# Tuning an antibody against IbaG/YrbA

The binder covers a patch of helices and loops on IbaG/YrbA, an acid stress-induced BolA-like protein from Pleionea mediterranea. This surface mixes exposed acidic side chains with nonpolar ones and a lysine. All structures and binding outcomes described here come from computation, and none has been measured.

Target sequence: MAPEEIKQILEQAFDGADVAADGDGSHFKVRLVSETFDGLRPVKKQQMVYQVLNDHIKSGAIHALSIETYTPQEWEKASKLQLG

Starting antibody Fv: VH: EVQLQESGPSLVKPSQTLSLTCSVTGDSVTSRDWSWIRKFPGNKLEYMGYIGRKGDTFYHPSLKSRISITRDTSKNQHYLQLSSVTTEDTATYYCANGQLSYWGEGTLVTVSA VL: DIVLTQSPATLSVTPGDSVSLSCRASQSILMFFHWYQQKSHESPRLLIKYADVLQSGIPSRFSGSGSGTDFTLSINSVETEDFGMYFCQQSRTRNHTFGGGTKLEIK

HC and LC denote the heavy and light chains, with residues numbered sequentially along each. Every round mutates the baseline, the best design so far, and is compared with it.

## Round 1: HC R32→K and LC D52→Y

HC R32 grazes target E35, while LC D52 forms a salt bridge with target K44. With both mutated, predicted binding is sharply reduced, and the baseline stays. The antibody cannot be placed reliably, so new contacts are unknown. Tyrosine cannot supply the charge that paired with K44, a plausible cause, though either mutation could contribute.

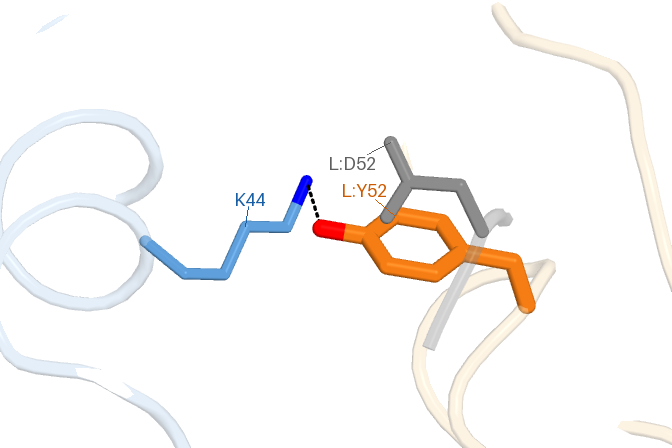
LC D52→Y near target K44, with the old side chain gray, the new one orange and the target blue. Here and below, any dashes link polar atoms that lie close in one sampled model; only those that persist from model to model count as bonds in the text.

## Round 2: HC R32→N

The arginine that skims target E35 now changes alone. The variant underperforms in silico and is dropped. Asparagine finds no lasting partner, and HC K54 loses its salt bridge with target D18. A long, positive side chain may suit this acidic neighborhood even with little direct contact.

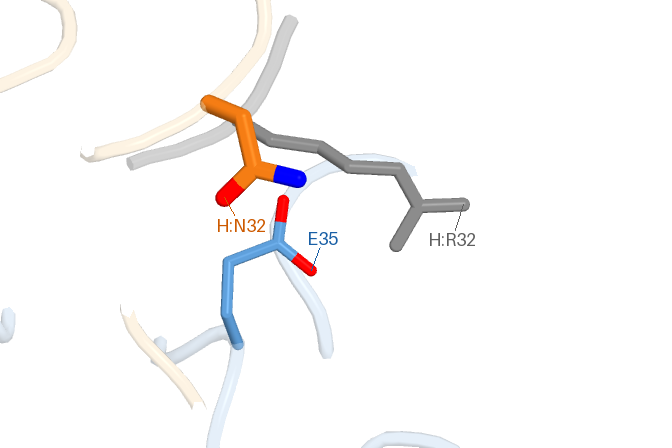
HC R32→N beside target E35.

## Round 3: HC G52→R

HC G52, in CDR-H2, has no side chain and no stable contact with the target. Predicted affinity is higher with arginine, and this becomes the baseline. HC R52 forms a salt bridge with target D15 and rests against G16. The gain likely comes from reaching an exposed carboxylate from a previously unused position.

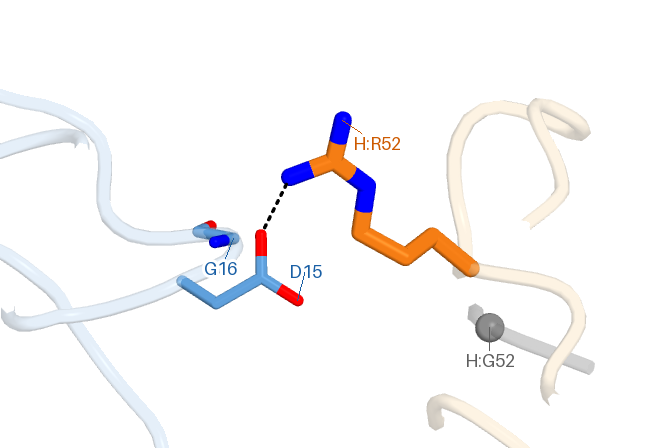
HC G52→R with target D15 and G16.

## Round 4: HC D33→Q and HC Y50→L

HC D33 sits close to the like charge of target E35, and HC Y50 lies against target D15, hydrogen-bonding to it. The pair is computed to be favorable, and both mutations carry forward.

HC Q33 hydrogen-bonds to the backbone of D15 and, through its own backbone, to E35. HC L50 only brushes D15, which gains a salt bridge with LC R94. Relief of charge repulsion is an attractive explanation, but neither mutation is tested alone.

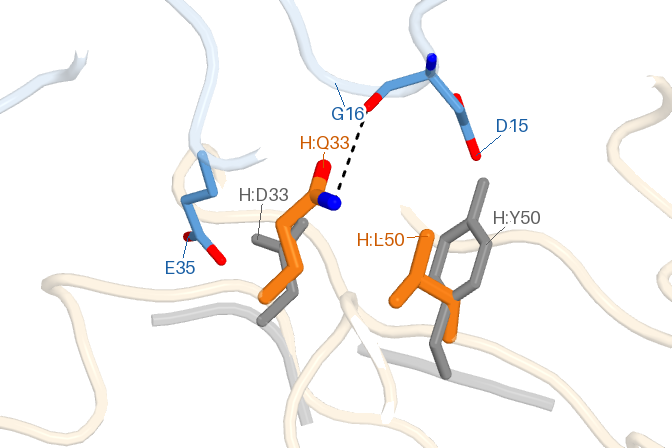
HC D33→Q and HC Y50→L with target D15, G16 and E35.

## Round 5: LC Y50→H and LC R94→K

LC Y50 nestles against target T36, L40 and M48, and its backbone hydrogen-bonds to K44. LC R94 is salt-bridged to target D15. Predicted binding is essentially unchanged, so neither mutation is kept.

Histidine retains the L40, M48 and K44 contacts and hydrogen-bonds to the T36 backbone. Lysine touches D15 without the bridge, and LC M31 slips off K44 and M48. Small gains and losses may cancel.

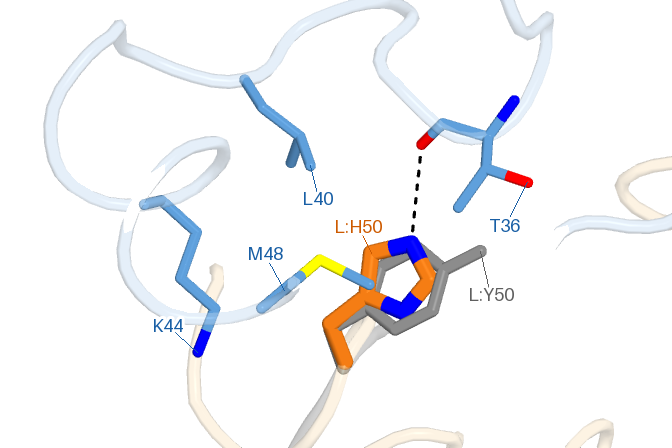
LC Y50→H among target T36, L40, K44 and M48.

## Round 6: LC M31→Q and LC V53→K

LC M31 lies along target K44, Q47, M48 and Q51, and LC V53 leans on target L40 and K44. The predicted effect is strongly negative, and the baseline holds.

LC Q31 is left with a hydrogen bond to K44, while LC K53 touches L40 and bonds to the G39 backbone. These polar contacts probably repay little of the lost nonpolar packing, and the new lysine may repel K44. The blame cannot be divided.

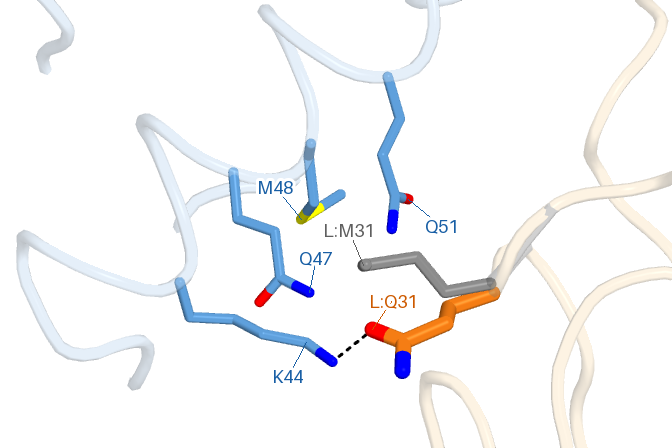
LC M31→Q with target K44, Q47, M48 and Q51.

## Round 7: LC L30→W and LC F32→L

In CDR-L1, LC L30 rests on target Q51 and V52, and LC F32 sits against target F14, M48 and V52. This combination underperforms badly in silico and is discarded.

Tryptophan keeps the partners of the leucine it replaces, but LC L32 merely grazes A13 and V52. Uncovering the hydrophobic patch is a likely cost, though the bulky tryptophan may also matter.

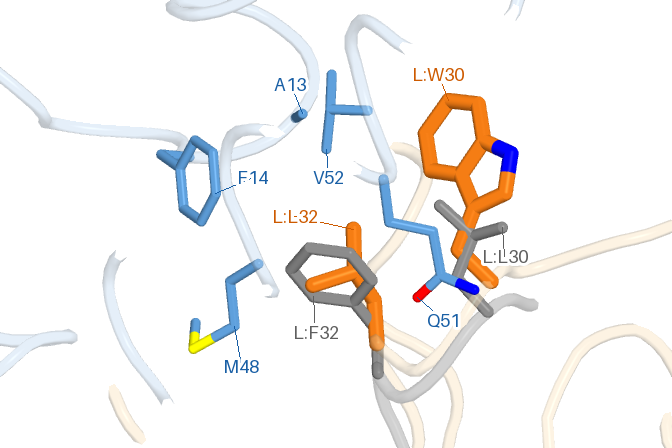
LC L30→W and LC F32→L with target A13, F14, M48, Q51 and V52.

## Round 8: HC Q99→T and LC F32→A

HC Q99, in CDR-H3, touches target E35, while LC F32 covers target F14, M48 and V52. Predicted affinity is much lower, and neither change is retained.

Threonine contacts E35 and T36, but alanine holds on to nothing. LC M31 also loses K44, and LC Y50 loses L40. Suspicion falls on the missing ring, although this pair does not isolate it.

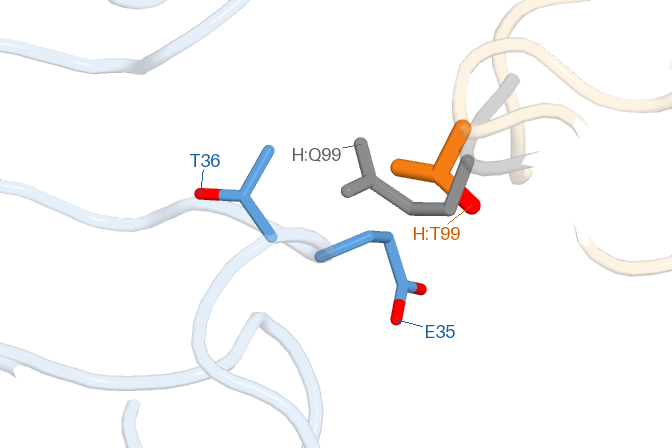
HC Q99→T beside target E35 and T36.

## Round 9: LC Y50→H

The tyrosine against target T36, L40, M48 and K44 is now replaced by itself. The mutation is computed to be neutral and is not adopted.

Histidine again keeps the main contacts and bonds to the T36 backbone. Elsewhere, HC Q33 settles against E35 and HC R53 forms a salt bridge with it. Either ring apparently fits, and extra contacts need not raise predicted affinity.

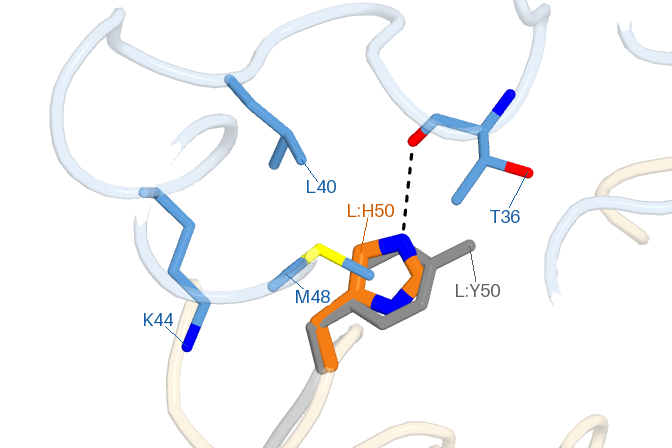
LC Y50→H with target T36, L40, K44 and M48.

## Round 10: LC R94→K

LC R94, in CDR-L3, both touches target D15 and pairs with its charge. Lysine leaves predicted binding about where it was, so arginine stays. The contact survives without the salt bridge. That bridge may add little, perhaps because HC R52 already engages D15.

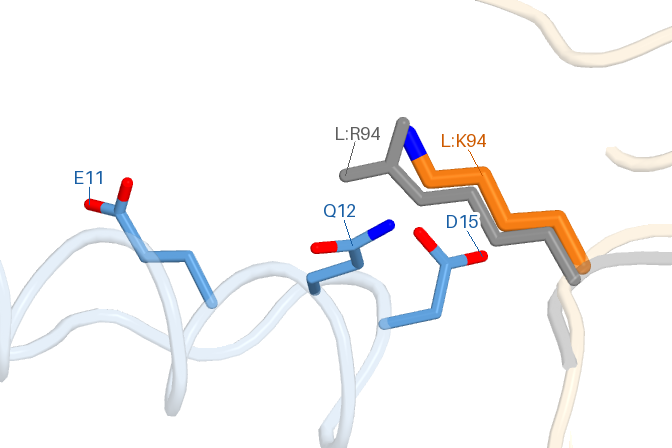
LC R94→K near target E11, Q12 and D15.

## Round 11: LC Y50→H and LC Q55→E

LC Y50 contacts target T36, L40, M48 and K44, whereas LC Q55 has no persistent partner on the target. Together the mutations outperform the baseline in silico, and both are carried forward.

Histidine sits as it did in round 9, and glutamate stays clear of the target. HC R32 gains a salt bridge with D38, and HC Q33 lies against E35. Since histidine alone was neutral, the gain points to LC Q55→E or to the pairing. Any action of the glutamate appears indirect.

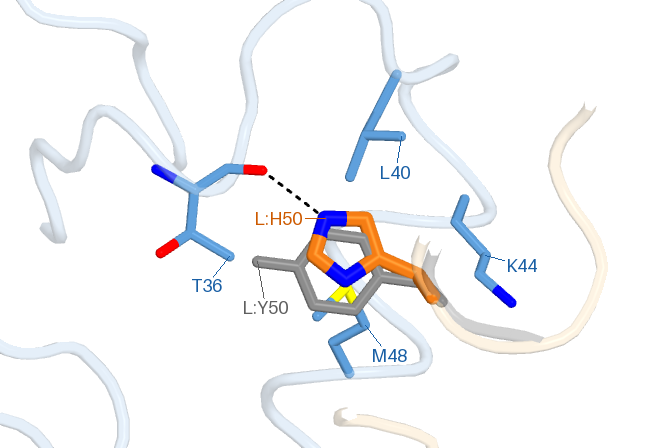
LC Y50→H against target T36, L40, K44 and M48.

## Round 12: LC L30→I and LC R94→K

LC L30 touches target Q51 and V52, and LC R94 is bridged to target D15. The predicted effect is negligible, and the baseline remains.

Isoleucine keeps both contacts, as suits a similar aliphatic side chain, and lysine again gives up the bridge. LC F32 trades M48 for A13, and HC Q33 and LC H50 lose hydrogen bonds to D15 and K44, respectively, at no evident net cost.

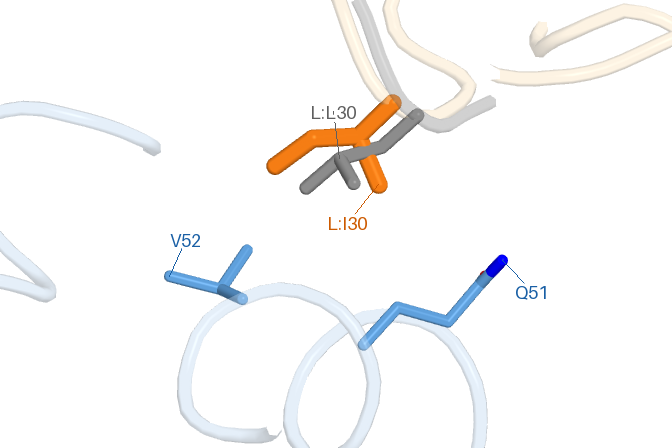
LC L30→I with target Q51 and V52.

## Round 13: HC Q99→K and LC L30→H

HC Q99 lies against target E35 and T36, and LC L30 against target Q51 and V52. These changes are computed to be highly unfavorable and are set aside.

Histidine keeps both partners and bonds to the Q51 backbone. Lysine forms a salt bridge with D38, while HC R32 and LC K49 lose their holds on that residue and HC Q33 loses its bond to D15. The lysine may displace useful contacts, or the polar ring may suit V52 poorly.

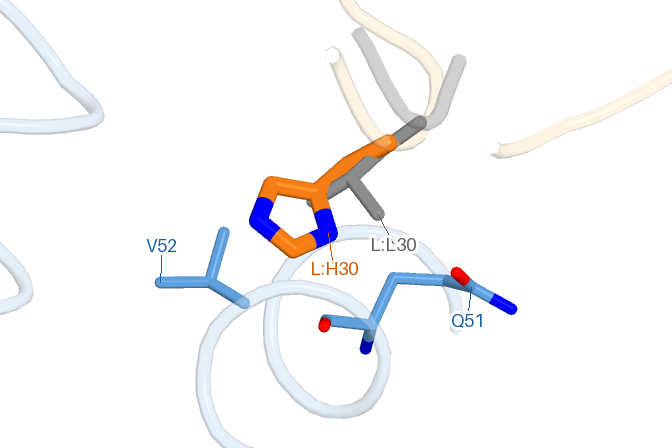
LC L30→H with target Q51 and V52.

## Round 14: LC F32→Y

The phenylalanine on target F14, M48 and V52 gains a hydroxyl, with no other mutation. Predicted affinity is far lower, so phenylalanine stays.

Tyrosine keeps V52 but loses F14 and M48. The patch probably has neither room nor a partner for the hydroxyl. Together with the leucine and alanine variants, this suggests a close fit that needs a full, nonpolar ring.

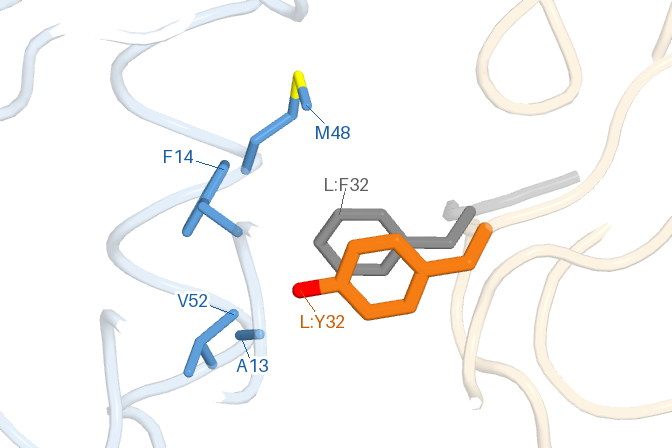
LC F32→Y with target A13, F14, M48 and V52.

## Round 15: HC L50→T and HC Q99→T

HC L50 makes glancing contact with target D15, and HC Q99 meets target E35 and T36. The variant performs on par with the baseline in silico and is not kept.

HC T50 has no stable partner, while HC T99 retains E35, which HC R32 now also touches. Threonine's apparent tolerance at HC 99 strengthens the case that LC F32→A drove the loss in round 8.

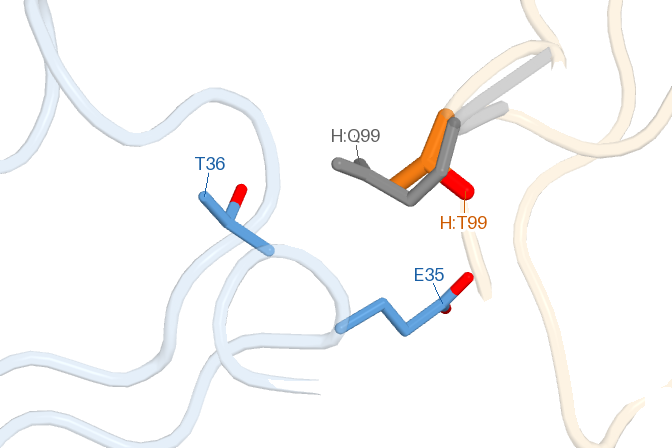
HC Q99→T near target E35 and T36.

## Round 16: LC F33→L

LC F33 follows LC F32 in the chain but makes no sustained contact with the target. Predicted binding is practically unchanged, and the baseline stands. Leucine likewise stays off the target, though LC L30 loses Q51. The position probably serves the antibody's own packing, for which leucine may suffice.

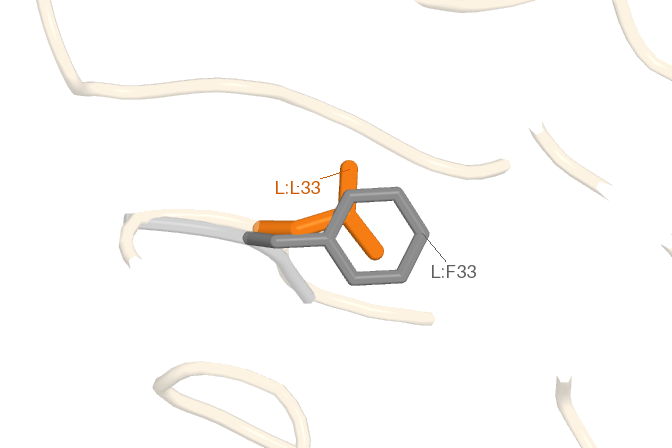
LC F33→L, with no target residue close enough to draw.

## Round 17: HC L50→V and LC R92→L

HC L50 skims target D15, and LC R92 skims target Q12 and A13. There is no appreciable predicted effect, so neither mutation is adopted. Both replacements keep these faint contacts, and LC F32 picks up A13. The two positions seem too peripheral for these swaps to matter.

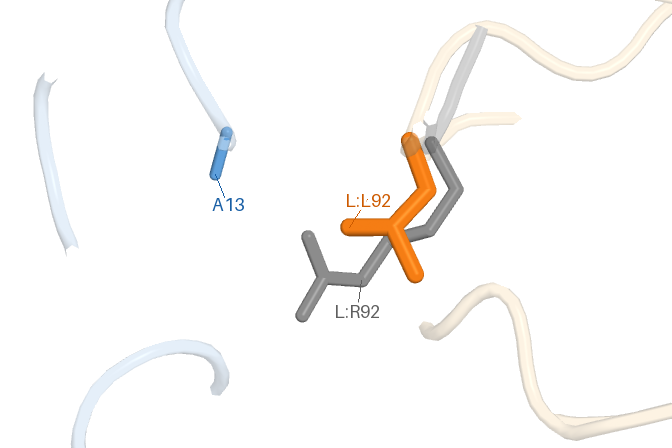
LC R92→L beside target A13.

## The resulting design

The best design comes from round 11 and carries HC D33→Q, HC Y50→L, HC G52→R, LC Y50→H and LC Q55→E. Its predicted affinity is much higher than that of the starting antibody, and its interface is modelled with confidence.

Final sequence: VH: EVQLQESGPSLVKPSQTLSLTCSVTGDSVTSRQWSWIRKFPGNKLEYMGLIRRKGDTFYHPSLKSRISITRDTSKNQHYLQLSSVTTEDTATYYCANGQLSYWGEGTLVTVSA VL: DIVLTQSPATLSVTPGDSVSLSCRASQSILMFFHWYQQKSHESPRLLIKHADVLESGIPSRFSGSGSGTDFTLSINSVETEDFGMYFCQQSRTRNHTFGGGTKLEIK

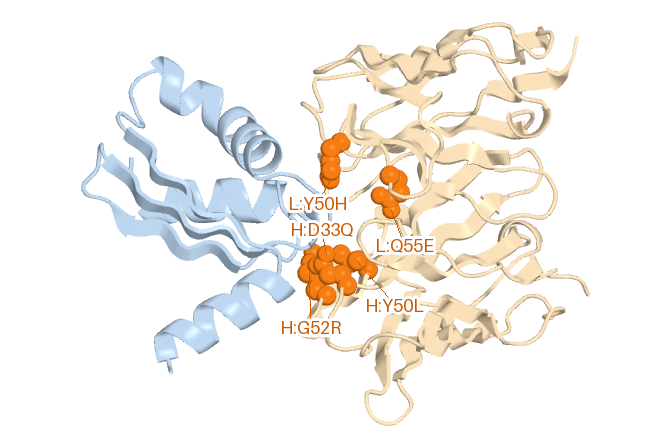
The final complex, with the target pale blue, the binder pale orange and side chains that differ from the start as orange spheres.

## What this target wants from a binder

The predictions favor phenylalanine at LC 32, covering target F14, M48 and V52. Around it they favor nonpolar packing: leucine or isoleucine at LC 30, methionine at LC 31 and valine at LC 53, though this evidence comes from paired mutations. LC 50 accepts tyrosine or histidine against target L40 and M48, and the preferred design pairs histidine with glutamate at LC 55.

Toward the acidic residues, the predictions favor arginine at HC 52 for target D15 and at HC 32 near E35 and D38. The preferred design also has neutral glutamine at HC 33 beside E35 and keeps aspartate at LC 52 opposite K44. HC 50, LC 33, LC 92 and LC 94 tolerate the swaps tried.

The computed results argue against shrinking or hydroxylating LC F32, replacing HC R32 with asparagine, and trading nonpolar packing for polar contacts. A new salt bridge is no guarantee of higher predicted affinity, especially when established contacts disappear with it.